The target was human Pleckstrin homology domain-containing family J member 1: MRYNEKELQALSRQPAEMAAELGMRGPKKGSVLKRRLVKLVVNFLFYFRTDEAEPVGALLLERCRVVREEPGTFSISFIEDPERKYHFECSSEEQCQEWMEALRRASYEFMRRSLIFYRNEIRKVTGKDPLEQFGISEEARFQLSGLQA

The starting design was a 68-residue minibinder: SPKMSLEELKKLLKEYEELKKYIEQIIAEEEAKKGSERSEKLIFLYKPVRKILGDLIKYLDFEVKAKQ

Predicted starting complex, target first:
Amino acid sequence: MRYNEKELQALSRQPAEMAAELGMRGPKKGSVLKRRLVKLVVNFLFYFRTDEAEPVGALLLERCRVVREEPGTFSISFIEDPERKYHFECSSEEQCQEWMEALRRASYEFMRRSLIFYRNEIRKVTGKDPLEQFGISEEARFQLSGLQA
Amino acid sequence: SPKMSLEELKKLLKEYEELKKYIEQIIAEEEAKKGSERSEKLIFLYKPVRKILGDLIKYLDFEVKAKQ
Repeated sequence: MRYNEKELQALSRQPAEMAAELGMRGPKKGSVLKRRLVKLVVNFLFYFRTDEAEPVGALLLERCRVVREEPGTFSISFIEDPERKYHFECSSEEQCQEWMEALRRASYEFMRRSLIFYRNEIRKVTGKDPLEQFGISEEARFQLSGLQA
Repeated sequence: SPKMSLEELKKLLKEYEELKKYIEQIIAEEEAKKGSERSEKLIFLYKPVRKILGDLIKYLDFEVKAKQ
């Protein structure tokens, strides 16, 4: 199966939820901290060399953990591949907290839970559930929820 | 994830696209109301829904293309 690199590149050019130059270190033993332009777009974290428009890579923020390591530093690791761990160094503790919060909320599963929350709040105000009106399949909803497992 | 078929993904994508259009209409109609007729609370609740649906649509579209 071909993942469309053109689609990834196009997505990386969309308006970012957040973007900043951060220190970034990959999972390889002996890897060094490098400056990267880091962009959060939907549930993808793209990273770029600071002088290039095409991404060096992207992290799909699913089934991952975002953990504080040291003041101003956080990591992203993947549940099904624990050795796949990326470290990020921010310019301040405040920036680190902002990034960690945004990354934890970026997953598809978190977006689904947020959608459920807002539809319930709307139901409290209007007496109706807007998702119910369109008949979205409950089975399809369950299968997407399983993506986090 | 191997849990959803391409056809299930396409159906869900279409459902979310239709729902987003409906939500956009609701927001536009509420924002057009004057003074006390306008519910700022409803606008506050519907706008995050529109944003989340936009993001879900972008991701599902990407997943559909990846399976084709």

The site centred on a target helix bearing Tyr108, Met111, Leu115, Tyr118 and Ile122. The binder's second helix lay along it and reached a patch formed by target Tyr3, Leu8 and Phe44, while its first helix covered target Leu131, Phe134 and Ile136. All structures and binding outcomes were computed, and none was measured. Each mutant was made from the best design so far, and its substitutions were carried forward only where stated.

The first mutant was p.Pro48Lys + p.Asp55Asn. The proline had rested on target Tyr118 and the aspartate on Met111. With these substitutions, binding was predicted to improve, and both were kept. Binder Lys48 still met target Tyr118, while the asparagine added contact with target Val42 and a hydrogen bond to Glu17. Removing a helical proline, or a negative charge near a glutamate, may have helped.

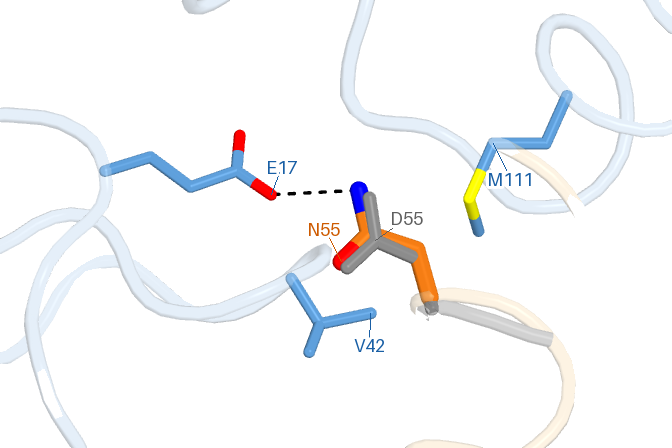
The p.Asp55Asn site, with the old side chain gray, the new one orange, and target Glu17, Val42 and Met111 blue. Each close-up shows one of several predicted models, with close polar atoms joined by dashes; some don't hold up in repeat predictions, and the text doesn't count them.

In p.Tyr22Arg + p.Leu42Tyr, the original tyrosine had touched target Phe134, and the leucine Val125 and Thr126. Predicted affinity was maintained. The arginine left target Phe134 for hydrogen bonds to Gln133 and the Pro130 backbone, perhaps an even trade, and the new tyrosine kept the leucine's partners.

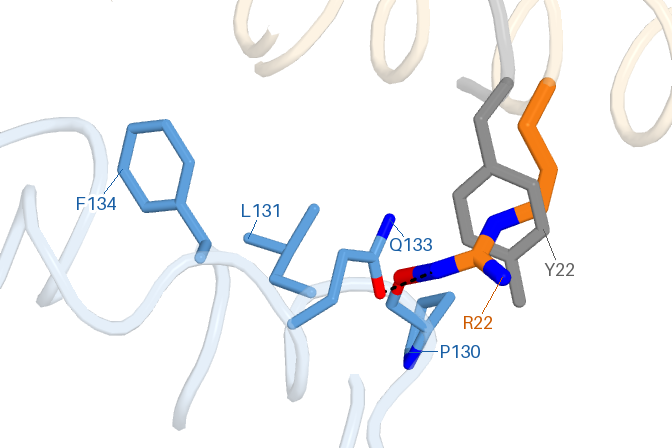
The p.Tyr22Arg site with target Pro130, Gln133 and Phe134.

The mutant p.Tyr46Phe + p.Lys65Tyr + p.Ala66Asn altered residues that had met target Ile122, Glu7 and Tyr3, respectively. It was expected to grip about as tightly as the best design so far. Both new rings retained the old partners, and the asparagine hydrogen-bonded to the target backbone at Arg2 and Asn4, without evident net benefit.

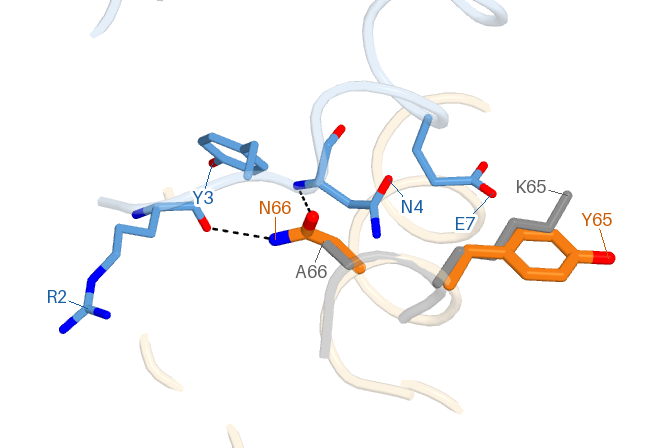
The p.Lys65Tyr + p.Ala66Asn sites with target Arg2, Tyr3, Asn4 and Glu7.

Next, p.Tyr16Ile + p.Lys65Arg replaced side chains lying against target Leu144 and Glu7. Binding was predicted to weaken slightly. The isoleucine still reached target Leu144, but the arginine only grazed Glu7 and Gln14, and binder Lys51 lost its salt bridge to target Glu17. These losses may have accounted for the small decline.

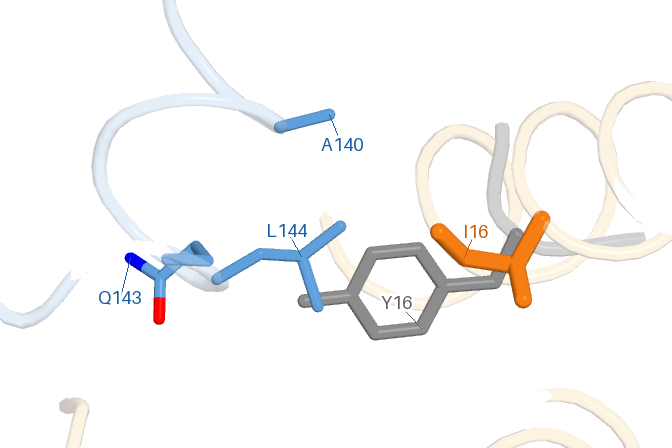
The p.Tyr16Ile site with target Ala140, Gln143 and Leu144.

In p.Leu19Met + p.Phe62Gln, the leucine had touched target Leu131 and Phe134, and the phenylalanine had nestled among Glu7, Leu8, Leu11 and Phe44. Computed affinity decreased greatly. The methionine preserved the leucine's contacts, but the glutamine met only target Tyr3 and Leu11, and the binder shifted. Losing a ring from a largely nonpolar pocket was a likely cause, although the substitutions were not separated.

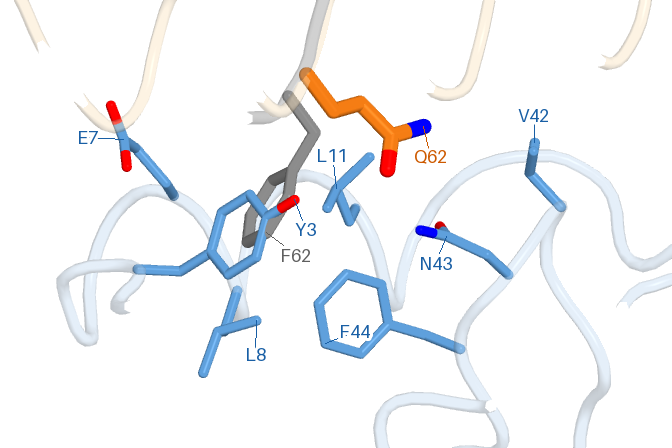
The p.Phe62Gln site with target Tyr3, Leu8, Leu11 and Phe44.

The mutant p.Glu15Gln + p.Lys58Arg + p.Tyr59Val changed a glutamate hydrogen-bonded to target Ser137, a lysine against Val42, and a tyrosine against Asn43, Phe44 and Tyr108. The modelled grip tightened, and this became the best design so far. The binder repositioned, with its glutamine bonding to the target Phe134 backbone and its valine fitting among target Val42, Asn43, Tyr108 and Met111. The arginine added hydrogen bonds to target Gln14 and the Pro15 backbone, and a salt bridge to Glu17. The smaller valine and the arginine's polar network could each have contributed.

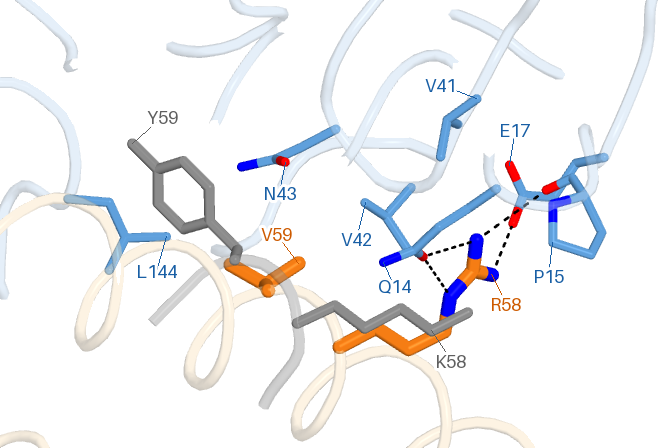
The p.Lys58Arg + p.Tyr59Val sites with target Gln14, Pro15, Glu17, Val42 and Asn43.

In p.Pro2Gln + p.Val59Ile, that valine was replaced along with a proline that had brushed target residues 141 to 143. Binding was predicted to stay about the same. The glutamine made a main-chain hydrogen bond with target Gln143, and the isoleucine kept the valine's partners, suggesting room for an extra carbon.

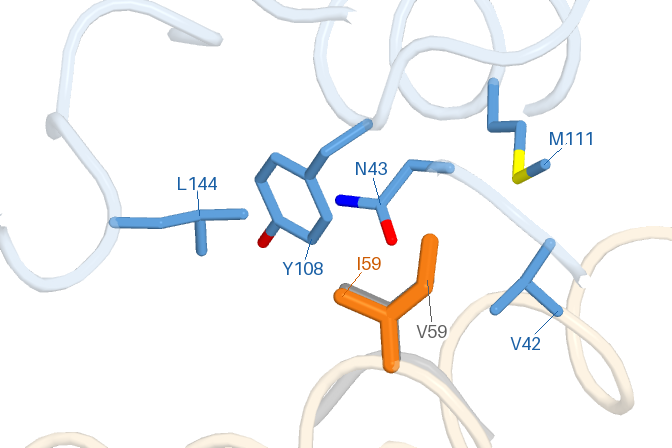
The p.Val59Ile site with target Val42, Asn43, Tyr108 and Met111.

Before p.Glu18Asp + p.Leu19Ala + p.Ala66Asn, the glutamate had touched target Phe134, the leucine Leu131 and Phe134, and the alanine, faintly, Asn4 and Glu7. Predicted affinity increased slightly, and all three substitutions were carried forward. The shortened side chains kept their partners, while the asparagine lay against target Tyr3 and bonded to the Asn4 backbone. Binder Ile23 and Leu53 now reached target Leu131, so closer packing may have helped; the same asparagine had brought no net gain in an earlier combination.

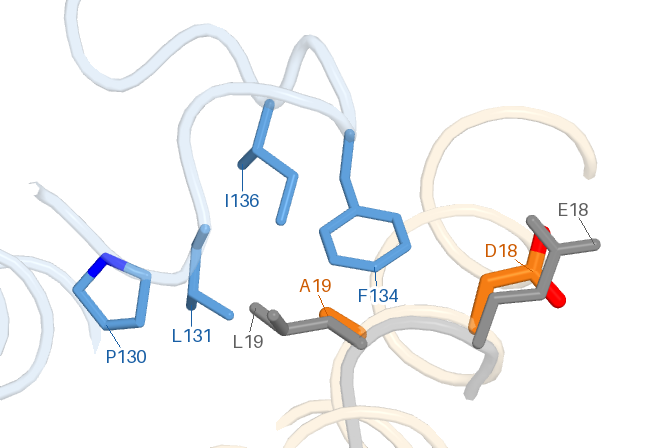
The p.Glu18Asp + p.Leu19Ala sites with target Pro130, Leu131, Phe134 and Ile136.

The mutant p.Pro2Ile + p.Phe62Gln replaced a proline skimming target Phe142 and Gln143 and a ring enclosed by Tyr3, Glu7, Leu8, Leu11 and Phe44. It was expected to grip slightly more loosely. The glutamine retained only target Leu11. New hydrogen bonds from the binder's N-terminal backbone to target Gln143 may have partly offset the lost packing.

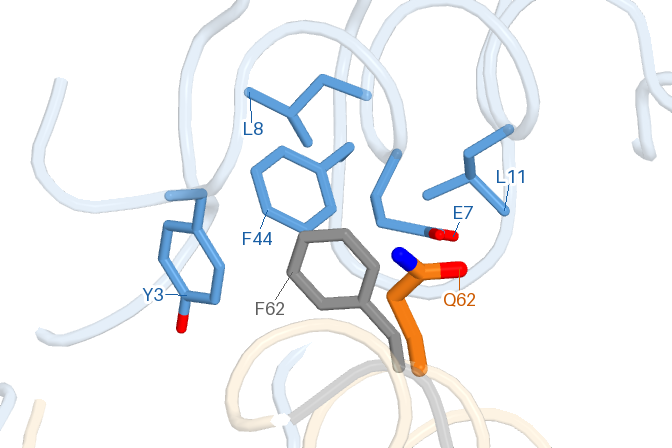
The p.Phe62Gln site with target Tyr3, Glu7, Leu8, Leu11 and Phe44.

In p.Lys3Asn + p.Tyr46Ile + p.Arg58Tyr, the lysine had grazed target Gln143, the tyrosine had covered Ile122 and Pro130, and the arginine had engaged Gln14, Pro15 and Val42. Binding was predicted to change little. The asparagine remained peripheral and the isoleucine kept target Ile122. The new tyrosine lay on target Leu11 and Val42, possibly making up in packing for the arginine's hydrogen bonds.

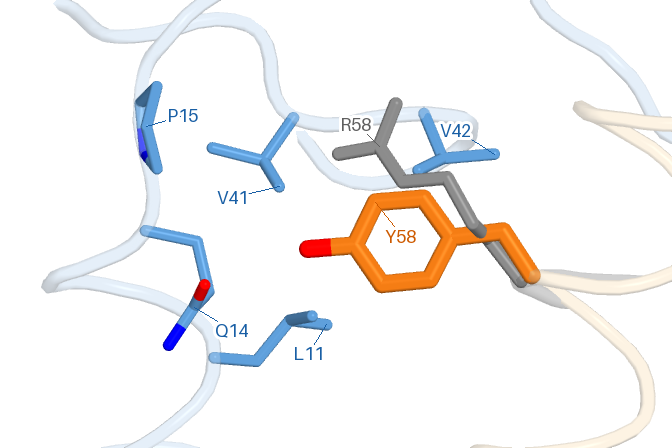
The p.Arg58Tyr site with target Leu11, Gln14, Pro15 and Val42.

The same arginine was exchanged in p.Ala19Ile + p.Arg58Tyr, together with the alanine facing target Leu131 and Phe134. Computed affinity was maintained. The tyrosine again found target Leu11, and the isoleucine additionally reached Ile136. Extra bulk at binder position 19 seemed tolerable but unnecessary.

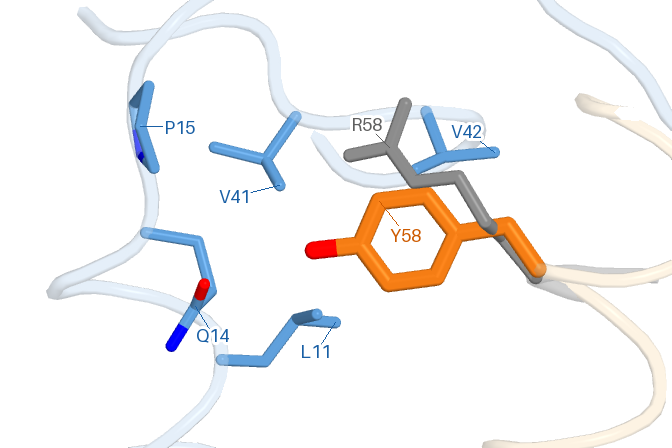
The p.Arg58Tyr site beside target Leu11, Gln14, Val41 and Val42.

In p.Lys51Arg + p.Phe62Tyr + p.Glu63Ile, the lysine had lacked a steady partner, the phenylalanine had filled the pocket at target Phe44, and the glutamate had touched Leu144 and hydrogen-bonded to Ser145. The modelled grip loosened. The arginine formed a salt bridge with target Glu17, the tyrosine kept the pocket contacts, and the isoleucine turned to target Met1 and Phe142. Burying a hydroxyl may have been costly, though no mutant isolated that effect.

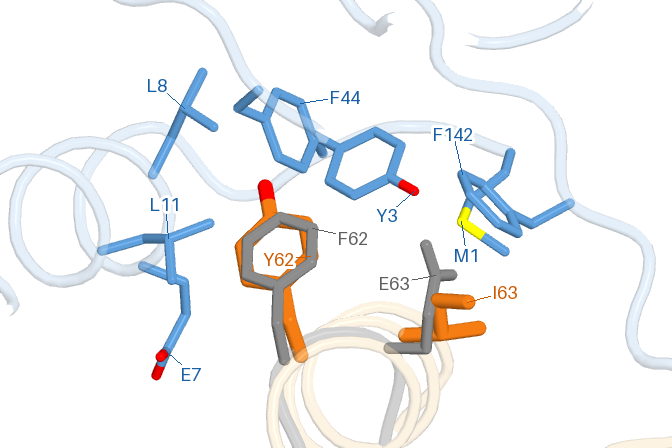
The p.Phe62Tyr + p.Glu63Ile sites with target Met1, Tyr3, Leu8, Phe44 and Phe142.

The mutant p.Met4Phe + p.Gln15Trp + p.Glu63Tyr replaced a methionine on target Phe142, a glutamine bonded to the Phe134 and Gly135 backbone, and the glutamate at Ser145. Binding was predicted to remain similar. The phenylalanine met target Leu144 and Gln148, the tryptophan covered Gly135, Ile136 and Ala140, and the tyrosine bonded to Asn43. These contacts apparently balanced those surrendered.

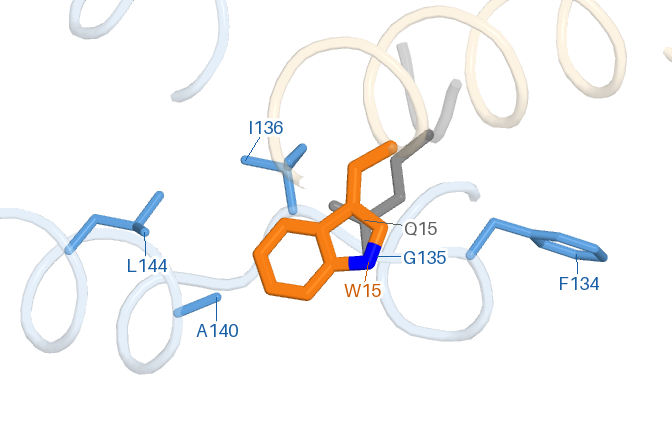
The p.Gln15Trp site with target Phe134, Gly135, Ile136 and Ala140.

In p.Lys3Asn + p.Val59Ile, the lysine had scarcely reached target Gln143, while the valine had sat among Val42, Asn43, Tyr108 and Met111. Predicted affinity held steady. The asparagine touched target Ser145, and the isoleucine again reproduced the valine's contacts, consistent with their similar branched shapes.

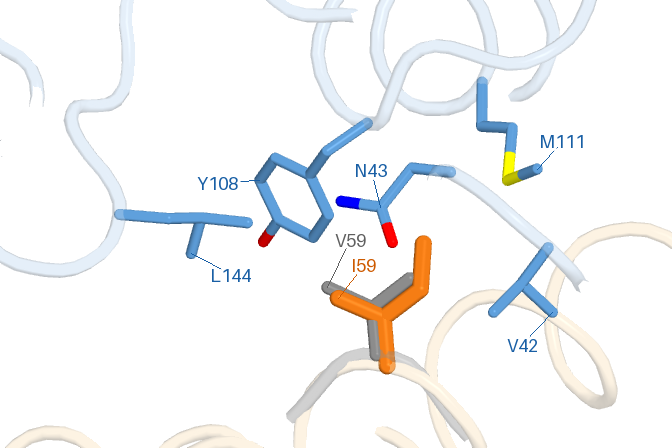
The p.Val59Ile site beside target Val42, Asn43, Tyr108 and Met111.

That lysine also changed in p.Lys3Leu + p.Asn55Leu, with an asparagine that had touched target Val42 and Met111. The binder was expected to hold about as tightly as before. Its Leu3 met target Met1 and Gln143, and its Leu55 retained target Met111, suggesting that position 55 did not require a polar group.

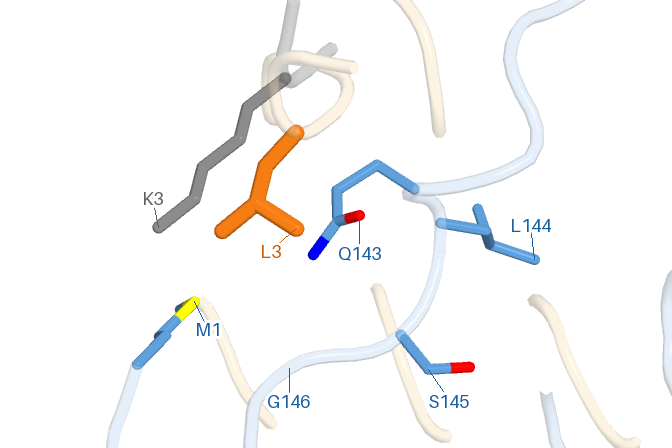
The p.Lys3Leu site with target Met1, Gln143, Leu144 and Ser145.

The mutant p.Met4Val + p.Glu63Ile removed the methionine on target Phe142 and the glutamate at Leu144 and Ser145. Binding was predicted to stay about level. Both new side chains touched target Phe142, and the isoleucine also kept Leu144. The glutamate's hydrogen bonds thus appeared dispensable.

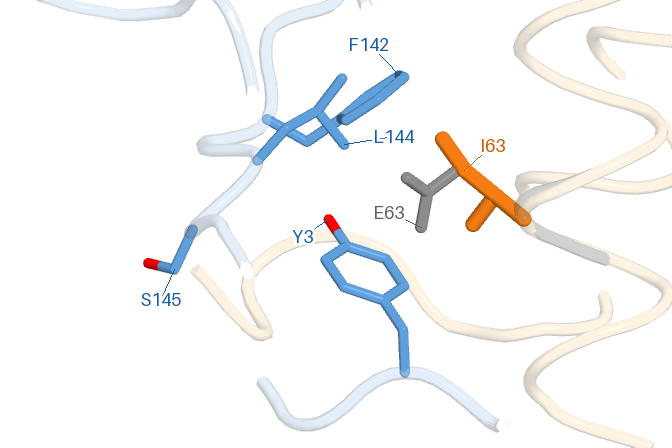
The p.Glu63Ile site with target Phe142, Leu144 and Ser145.

In p.Pro2Gln + p.Tyr22Glu, the proline had brushed target Phe142 and Gln143, and the tyrosine had leaned on Phe134. Modelled affinity was essentially unchanged. The glutamine made only glancing contact and the glutamate still reached target Phe134, implying that a ring was unnecessary there.

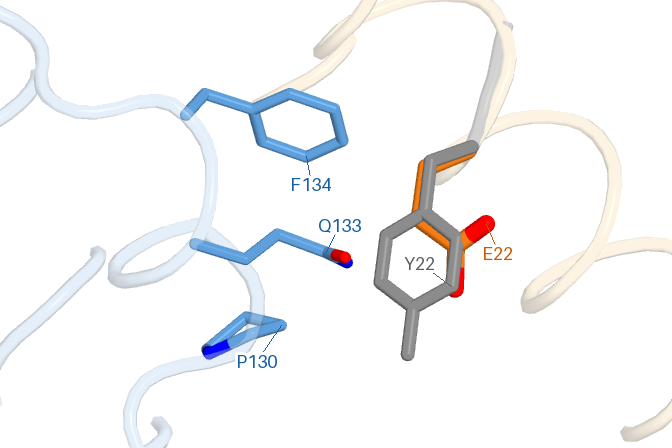
The p.Tyr22Glu site with target Pro130, Gln133 and Phe134.

The mutant p.Tyr22His + p.Lys48Ala + p.Asn66Gln altered the tyrosine on target Phe134, the lysine on Tyr118, and the asparagine at Tyr3 and Asn4. Its predicted grip roughly matched that of the best design so far. All those partners were retained, and the histidine bonded to target Gln133. The tolerance of alanine suggested that binder position 48 needed no positive charge.

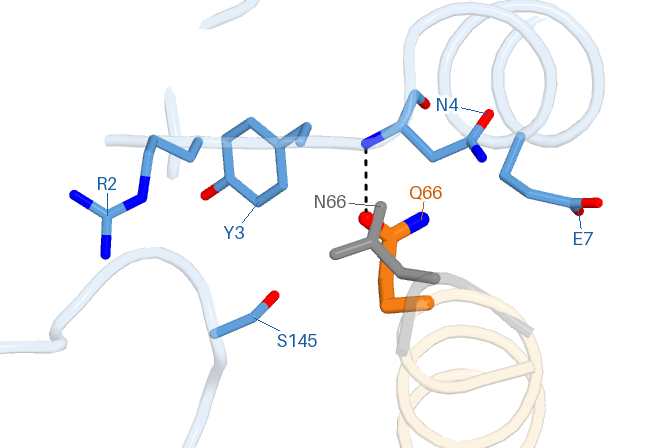
The p.Asn66Gln site with target Arg2, Tyr3, Asn4 and Glu7.

In p.Pro2Phe + p.Val59Ile + p.Leu60Val, the proline had skimmed target Phe142 and Gln143, the valine had spanned Val42, Asn43, Tyr108 and Met111, and the leucine had touched Phe142. Binding was predicted to stay about the same. The phenylalanine gained target Tyr108 and Leu144, the isoleucine preserved the existing contacts, and the new valine only grazed target Tyr108. Gains and losses may have cancelled.

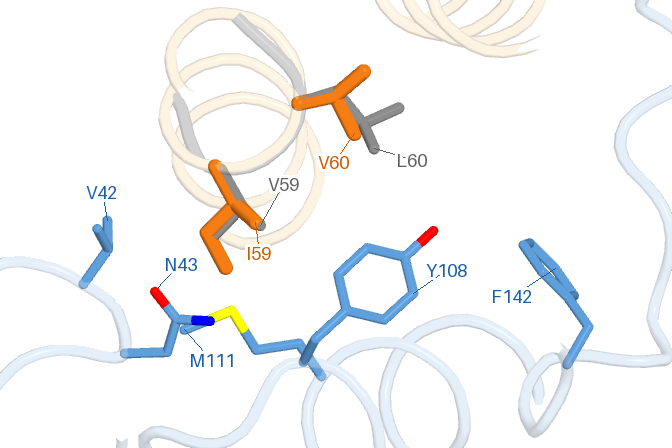
The p.Val59Ile + p.Leu60Val sites with target Val42, Tyr108, Met111 and Phe142.

The best design overall carried p.Glu15Gln + p.Glu18Asp + p.Leu19Ala + p.Pro48Lys + p.Asp55Asn + p.Lys58Arg + p.Tyr59Val + p.Ala66Asn and was predicted to bind far better than the start: SPKMSLEELKKLLKQYEDAKKYIEQIIAEEEAKKGSERSEKLIFLYKKVRKILGNLIRVLDFEVKNKQ

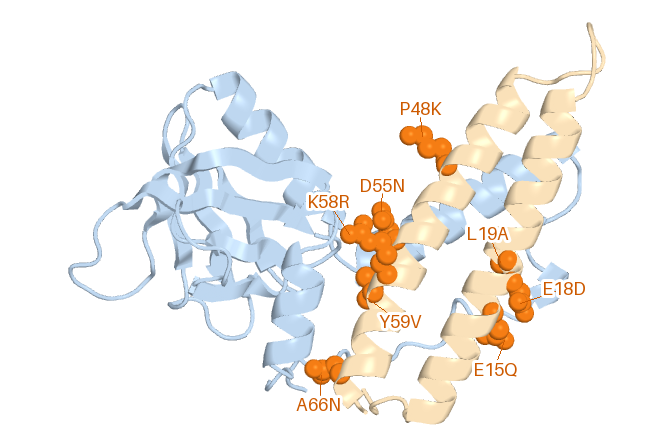
The whole final complex, with the target pale blue, the binder pale orange, and side chains differing from the start as orange spheres.

The predictions favored a nonpolar binder face along the target helix. Binder Leu45, Val49, Ile52, Leu53 and Leu56 supplied it, although none was varied. At binder position 62 they favored phenylalanine, in the pocket of target Tyr3, Leu8, Leu11 and Phe44: every mutant with glutamine or tyrosine there ranked lower, always in company with other substitutions. Valine or isoleucine suited binder position 59, and alanine sufficed at 19, opposite target Leu131 and Phe134.

Elsewhere on the binder, the favored designs had a helix-compatible lysine or alanine at 48 and an uncharged residue at 55, making proline at the former and an acid near target Glu17 reasonable things to avoid. Position 58 accepted either arginine's hydrogen bonds or tyrosine's packing. Additional contacts from the binder's N-terminal loop brought no predicted advantage.